The target is the UPF0125 protein EPN72_12820, from bacteria.

Target sequence: MDNDSPGLVNVEVAAAWPDRQALVALRMPAGSTVADALEKAGFSYATDVGIFGRHAELDQPLVEGDRVEIYRSLLRSPKQARRRRLTHP

Starting minibinder: NLNEKFSKKELTELQKDLLKLIEKEAKKKAEKEGIELEDVKDVIEIIKERIQIAIFIGKVSTKKQIINDLKNIVEDEKDFFDLKDINKLLDEQ

Predicted complex (target, then binder):
Amino acid sequence: MDNDSPGLVNVEVAAAWPDRQALVALRMPAGSTVADALEKAGFSYATDVGIFGRHAELDQPLVEGDRVEIYRSLLRSPKQARRRRLTHP
Amino acid sequence: NLNEKFSKKELTELQKDLLKLIEKEAKKKAEKEGIELEDVKDVIEIIKERIQIAIFIGKVSTKKQIINDLKNIVEDEKDFFDLKDINKLLDEQ
């Protein structure tokens, strides 16, 4: 008889991009991680993520009410741009 | 008041004022350090997206939570702009 059900946590996965946005509400088993929420929401590819404006680790446990946020990575940083200029006189 | 919430009008004005100040400070720092303004624009767009999540996309949040989110966002990018006036704006809310 399977009656040992862990609690559930309510979380959301959110993103804003230049031309679209996403908000997915999830109920996750207690002990689930940020990576688990991303996978369930369909964003398993995401690697730059946060919770309430602070970068988070993919293996970080979820807490009730967390908002997992997906961030875009920069394609080119100021340091990378300066290095390219130096190599092409 | 810890349970107080922004109106939609207040959020729109906060976002506008915050972004204007971020752009000003980022351009100033880029000029000092010889960084191309086009490269700074990419950072500003990333910050705009994170602010959009905090202010408009997430579910109901208190003033305290929104201000905390915004402080985290700007602190994360402190290499691109000075935070003094930005934190003053956020503290005045």
């Amino acid at each position: 008889m399977d009656n040992d059900s862990p609690g559930l946590v309510n979380v959301e996965v959110a993103a804003a991009w230049p031309d679209r946005q996403a908000l997915v509400a999830l109920r996750m088993p207690a002990g689930s991680t940020v990576a688990d929420a991303l996978e369930k929401a369909g964003f398993s590819y995401a690697t730059d993520v946060g919770i309430f404006g602070r970068h988070a680790e993919l293996d970080q446990p979820l807490v009730e009410g967390d908002r997992v946020e997906i961030y875009r990575s920069l394609l080119r940083s100021p340091k990378q741009a300066r290095r390219r200029r130096l190599t092409h006189p | 008041n810890l349970n107080e919430k922004f109106s939609k009008k207040e959020l729109t004005e906060l976002q506008k004022d915050l972004l204007k100040l971020i752009e000003k400070e980022a351009k100033k720092k880029a000029e000092k350090e010889g960084i191309e303004l086009e490269d700074v624009k990419d950072v500003i767009e990333i910050i705009k997206e994170r602010i959009q999540i905090a202010i408009f996309i997430g579910k109901v949040s208190t003033k305290k939570q929104i201000i905390n989110d915004l402080k985290n966002i700007v602190e994360d990018e402190k290499d691109f702009f000075d935070l003094k006036d930005i934190n003053k704006l956020l503290d005045e809310q």

All structures and binding changes here are computed from predicted interfaces rather than measured.

## Step 1: Positions 36 and 56

The binder's loop residue Glu36 forms a salt bridge with target Arg85, while Phe56, in its second helix, has no lasting target contact. How do Glu36→Ser and Phe56→Ile compare with the starting design, the first baseline?

Result: The pair ranks far worse, with no reliable binding pose. Serine cannot keep the salt bridge, and β-branched isoleucine may suit the helix less well. The baseline stays.

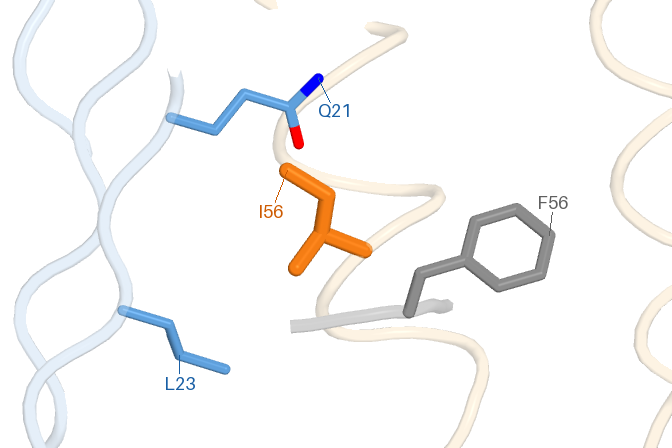
Phe56→Ile near target Gln21 and Leu23, with the old side chain gray, the new one orange and target residues blue. The close-ups each come from a single predicted structure, whose polar contacts are dashed; the discussion ignores those that don't recur across predictions.

## Step 2: Positions 49 and 52

In the binder's second helix, Glu49 touches target Ala16 and Trp17 and pairs with Arg72, while Gln52 rests on Ala16. What follows from Glu49→His and Gln52→Lys?

Result: The replacements are predicted to be very damaging and are dropped. The model cannot place the binder reliably, perhaps because it loses an acid and gains a base near target Arg72.

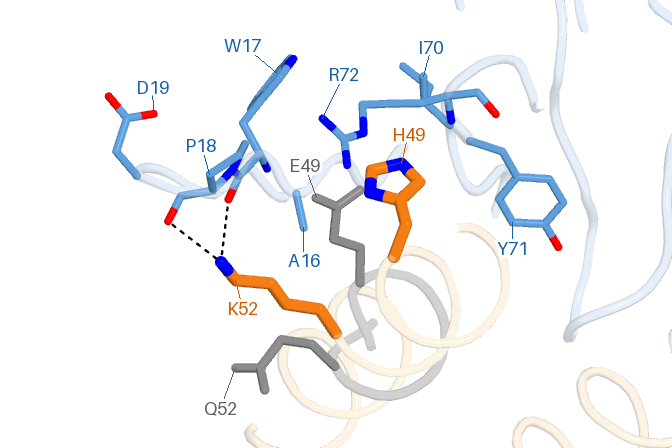
Glu49→His and Gln52→Lys near target Ala16, Trp17 and Arg72.

## Step 3: Positions 36 and 39

Binder Glu36 pairs with target Arg85, and Asp39, in the second helix, grazes target Ala81. What do Glu36→Trp and Asp39→Phe do?

Result: The design ranks better and becomes the baseline. Trp36 makes a backbone hydrogen bond with target Ala81, Phe39 lies against target Arg76, Ser77 and Ala81, and binder Phe80 reaches target Leu74. The added packing may outweigh the lost salt bridge, though neither replacement is tested alone.

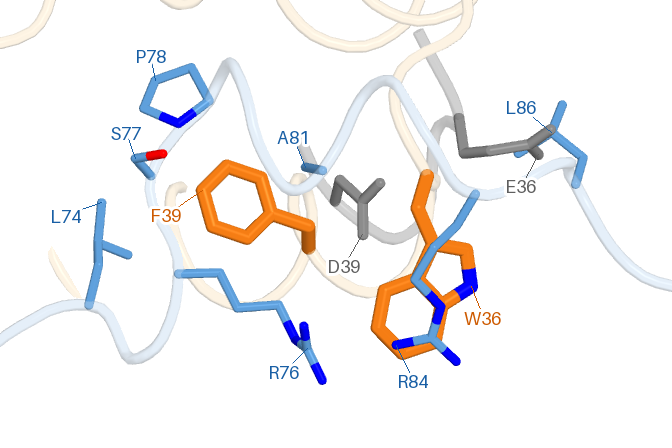
Glu36→Trp and Asp39→Phe near target Arg76, Ser77 and Ala81.

## Step 4: Positions 39 and 53

Binder Phe39 covers target Arg76, Ser77 and Ala81. Ile53, in the second helix, nestles against target strand residues Ala14, Ala15, Ala16, Arg67 and Glu69. How do Phe39→Asp and Ile53→Val fare?

Result: The variant scores far below the baseline, has no dependable pose and is discarded. Both replacements remove nonpolar surface, and valine, one carbon shorter than isoleucine, may underfill the strand patch.

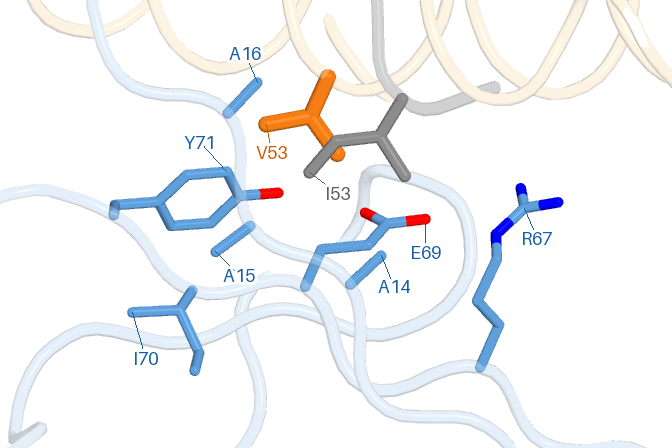
Ile53→Val near target Ala14, Ala15, Ala16 and Glu69.

## Step 5: Positions 53 and 57

Binder Ile53 occupies that strand patch, and Ile57, in the following loop, touches target Ala16, Gln21 and Leu23. What happens with Ile53→Val and Ile57→Gly?

Result: The design is predicted to bind far worse, and its placement is uncertain. Shrinking both side chains probably strips hydrophobic contact, while glycine may loosen the loop. The baseline holds.

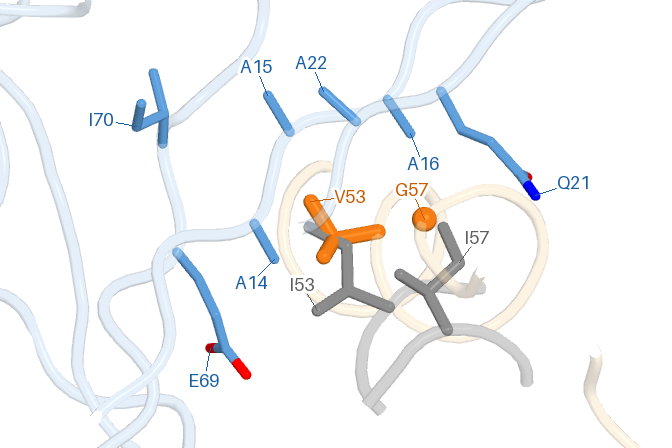
Ile53→Val and Ile57→Gly near target Ala14, Ala16 and Gln21.

## Step 6: Positions 49 and 50

Binder Glu49 touches target Ala16 and pairs with Arg72. Its neighbour Arg50 hydrogen-bonds to the backbone of target Gly53 and leans on Tyr71. What is the effect of Glu49→Asp and Arg50→Glu?

Result: The pair ranks far lower, without a trustworthy pose, and is rejected. Aspartate may be too short to reach target Arg72, and glutamate cannot donate arginine's hydrogen bond.

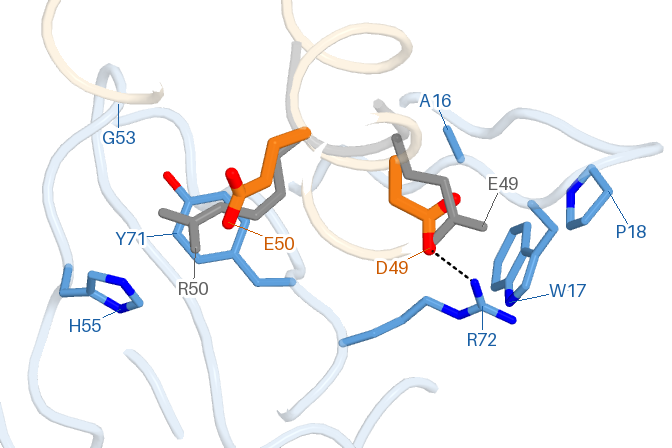
Glu49→Asp and Arg50→Glu near target Gly53, Tyr71 and Arg72.

## Step 7: Positions 49 and 69

Binder Glu49 pairs with target Arg72, while Asp69, in the third helix, pairs with target Arg67 and touches Phe52. Where do Glu49→Ser and Asp69→Arg rank?

Result: They rank far below the baseline, which stays, and no clear pose emerges. Neither salt bridge can survive, and the new arginine would probably repel target Arg67.

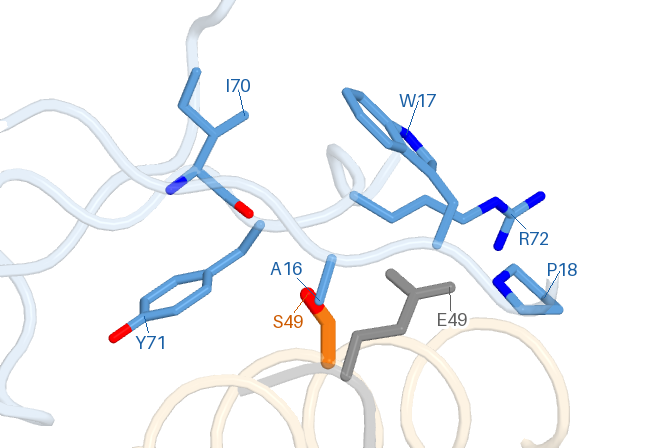
Glu49→Ser near target Ala16 and Arg72.

## Step 8: Positions 36 and 57

Binder Trp36 shares a backbone hydrogen bond with target Ala81, and Ile57 rests against target Ala16, Gln21 and Leu23. What comes of Trp36→Glu and Ile57→Lys?

Result: The combination is predicted to be highly damaging and is not kept. Glu36 retains the backbone bond and pairs with target Arg76, but Lys57 only brushes target Leu23. Binder Gln52, Lys59 and Asp76 also lose packing, although Phe39 and Phe56 gain some. Lysine probably fills isoleucine's nonpolar site poorly.

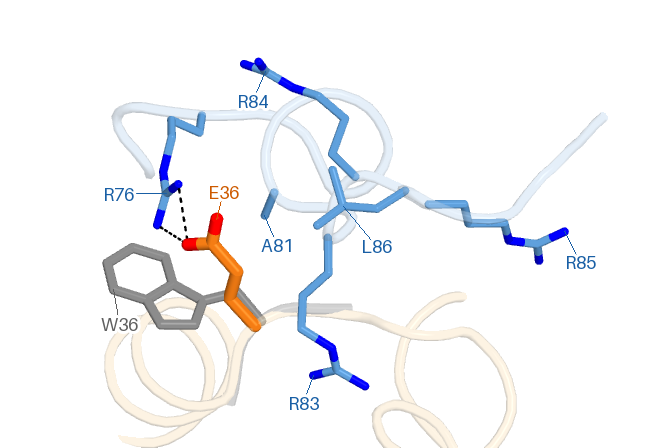
Trp36→Glu near target Arg76, Ala81 and Arg85.

## Step 9: Positions 39 and 61

Binder Phe39 lies against target Arg76, Ser77 and Ala81, while the loop residue Ser61 makes no consistent target contact. What comes of Phe39→Asp and Ser61→Arg?

Result: The design ranks higher, and both replacements enter the baseline. Asp39 forms a salt bridge with target Arg76 and still touches Ala81. Arg61 lies against target Phe52, albeit near the like charge of Arg67, while binder Asp76 loses packing with target His55. Either new interaction could explain the gain. Since Phe39→Asp also appears in step 4, valine becomes the likelier cause of that loss.

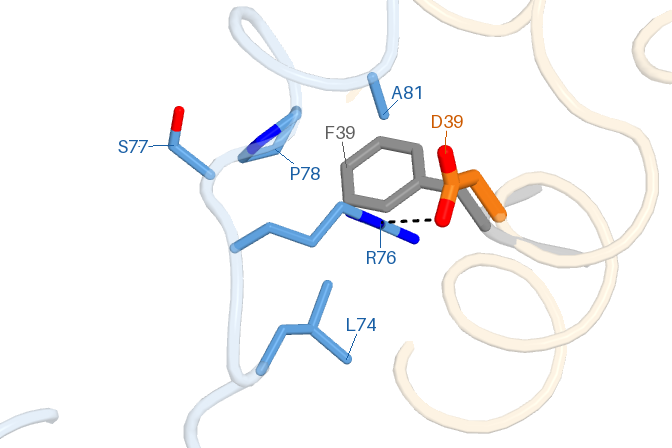
Phe39→Asp near target Arg76, Ser77 and Ala81.

## Step 10: Positions 53 and 56

Binder Ile53 contacts target Ala14 through Ala16, Arg67 and Glu69, whereas Phe56 has no regular target partner. How does Ile53→Val do alongside Phe56→Ile?

Result: The variant ranks far worse and is set aside. The binder shifts, putting Val53 against target Ala16 and Tyr71, and Ile56 against Ala16 and Pro18. Binder Arg50 and Ile57 find new partners, but Trp36, Asp39 and Glu49 lose contacts. Isoleucine at 53 may help hold the helix in register.

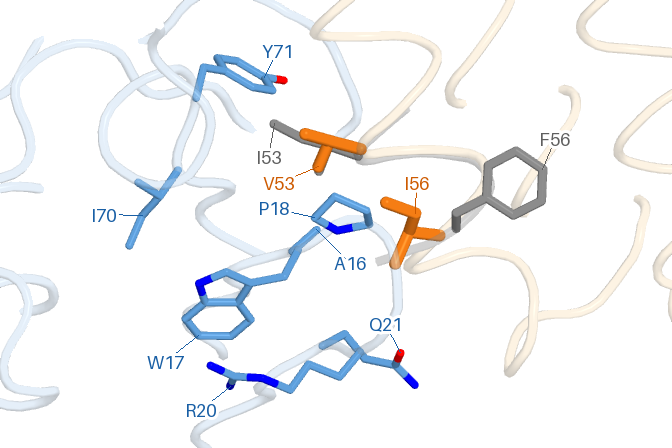
Ile53→Val and Phe56→Ile near target Ala16, Pro18 and Tyr71, with the old binder laid onto the new pose.

## Step 11: Positions 52 and 69

Binder Gln52 touches target Ala16, and Asp69 meets target Phe52 and pairs with Arg67. What do Gln52→Lys and Asp69→Ser bring?

Result: Predicted binding is far worse, so the baseline remains. Lys52 scarcely reaches target Ala16, and Ser69 keeps the Phe52 contact but loses the salt bridge. Binder Trp36 loses touch with target Arg84 and Arg85, and Ile53 with Arg67. The missing acid may matter especially with binder Arg61 close to target Arg67.

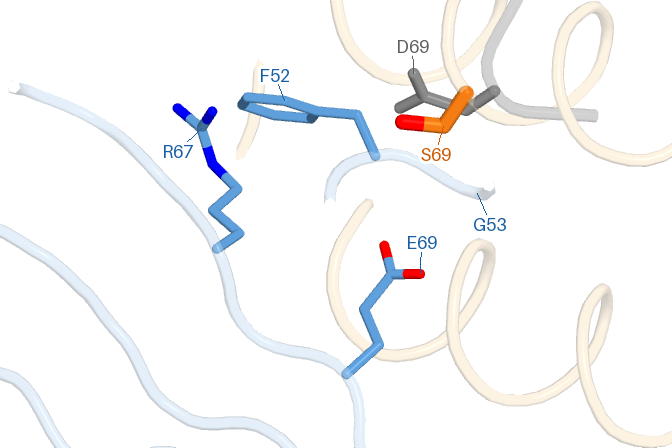
Asp69→Ser near target Phe52 and Arg67.

## Step 12: Positions 49 and 56

Binder Glu49 meets target Ala16 and pairs with Arg72, while Phe56 lacks a stable target contact. How do Glu49→His and Phe56→Ile compare with the baseline?

Result: They score far below it and are dropped, with the binding pose unresolved. Histidine lacks the negative charge that suits target Arg72, though Ile56 may share responsibility.

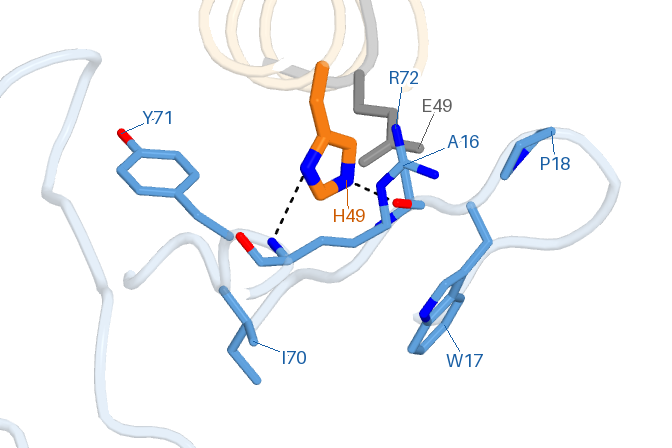
Glu49→His near target Ala16 and Arg72.

## Step 13: Positions 77 and 79

Neither Glu77 nor Asp79, in the binder's third helix, touches the target consistently. What happens with Glu77→Arg and Asp79→Thr?

Result: The design ranks far lower, cannot be placed with confidence and is discarded. Direct contacts do not explain this, but a more positive binder may suit this arginine-rich surface poorly.

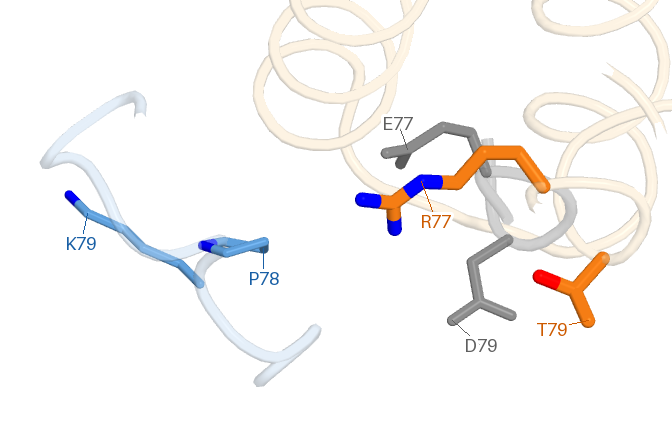
Glu77→Arg and Asp79→Thr with target Pro78 and Lys79.

## Step 14: Positions 30 and 56

Ala30, in the binder's first helix, and Phe56 both lack persistent target contacts. What is the effect of Ala30→Gly and Phe56→Ile?

Result: The pair is predicted to be severely damaging, yields no settled pose and is rejected. No lost contact accounts for this. Both new residues favor helices less, so the binder's own fold may suffer.

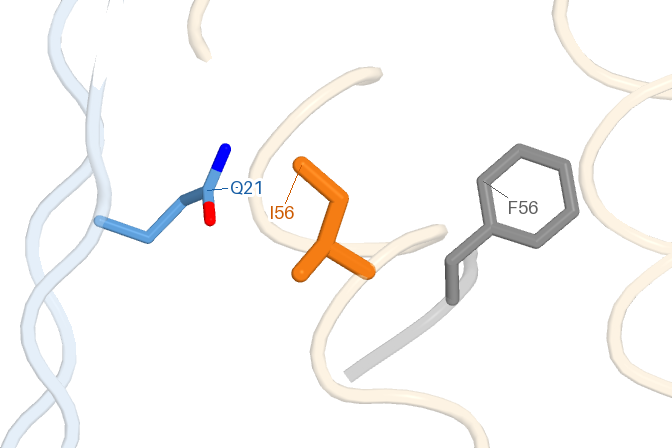
Phe56→Ile near target Gln21.

## Step 15: Positions 46 and 58

Ile46, in the binder's second helix, rests on target Arg72 and Leu74, and the loop residue Gly58 skims target Glu12 and Leu23. How do Ile46→Met and Gly58→Ile fare?

Result: The variant ranks far worse, its pose is unreliable, and the baseline stands. Flexible methionine may fit less snugly, or the loop may need a backbone shape that glycine allows.

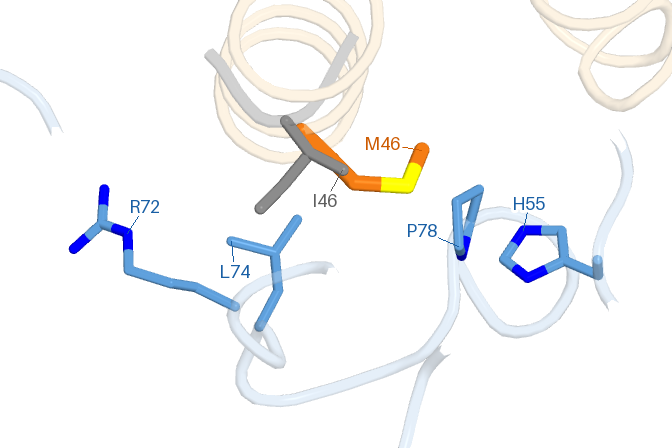
Ile46→Met near target Arg72 and Leu74.

## Step 16: Positions 33 and 54

Glu33, in the binder's first helix, lightly touches target Arg82, and Ala54, in the second, just reaches target Arg67. What follows from Glu33→Ser and Ala54→Lys?

Result: The design is predicted to bind far worse, with no convincing pose, and is dropped. Lysine may crowd and repel target Arg67, while serine removes an acid near Arg82.

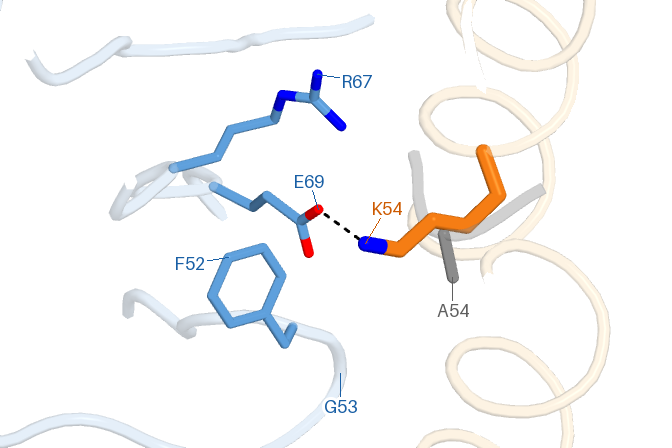
Ala54→Lys near target Phe52, Arg67 and Glu69.

## Step 17: Positions 76 and 79

In the binder's third helix, Asp76 hydrogen-bonds to target His55, and Asp79 has no lasting target contact. Where do Asp76→Lys and Asp79→Thr rank?

Result: They rank far below the baseline and are not kept. Lys76 loses the hydrogen bond and merely grazes target Asp48 and Tyr71, while Thr79 finds no steady partner. Binder Gln52 gains a hydrogen bond to target Gln21, but Arg50 loses its bond to Gly53 and Trp36 its contact with Arg85. Lost polar contacts and added positive charge may both contribute.

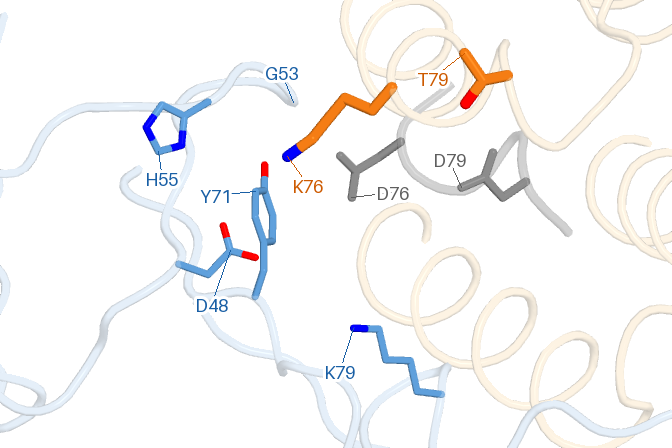
Asp76→Lys and Asp79→Thr with target Asp48, His55 and Tyr71.

## What the target wants

The best design comes from step 9. It differs from the start by Glu36→Trp and Ser61→Arg, ranks far better, and has a confidently predicted interface.

Final sequence: NLNEKFSKKELTELQKDLLKLIEKEAKKKAEKEGIWLEDVKDVIEIIKERIQIAIFIGKVRTKKQIINDLKNIVEDEKDFFDLKDINKLLDEQ

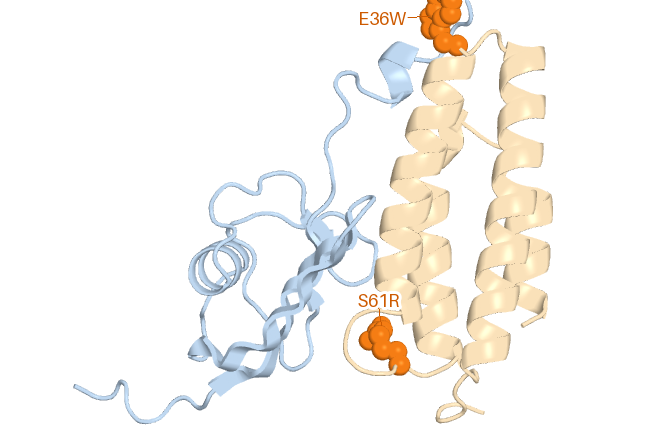
The final complex, with the target pale blue, the binder pale orange and side chains differing from the start as orange spheres.

Because replacements come in pairs, individual preferences are inferences. The predictions favor isoleucine at binder positions 53 and 57 against the target's strands, and at 46 beside target Leu74. They favor acids facing target arginines: Glu49 for Arg72, Asp69 for Arg67 and Asp39 for Arg76. Binder Arg50 and Asp76 supply hydrogen bonds to target Gly53 and His55. At the edges, the final design sets Trp36 along target Arg83 through Arg85, and Arg61 against target Phe52.

The predictions argue against shrinking binder Ile53, shortening or neutralizing Glu49, and replacing Phe56 with isoleucine or Gly58 with a bulky residue. Added positive charge is generally disfavored, with Arg61, beside an aromatic ring, the exception.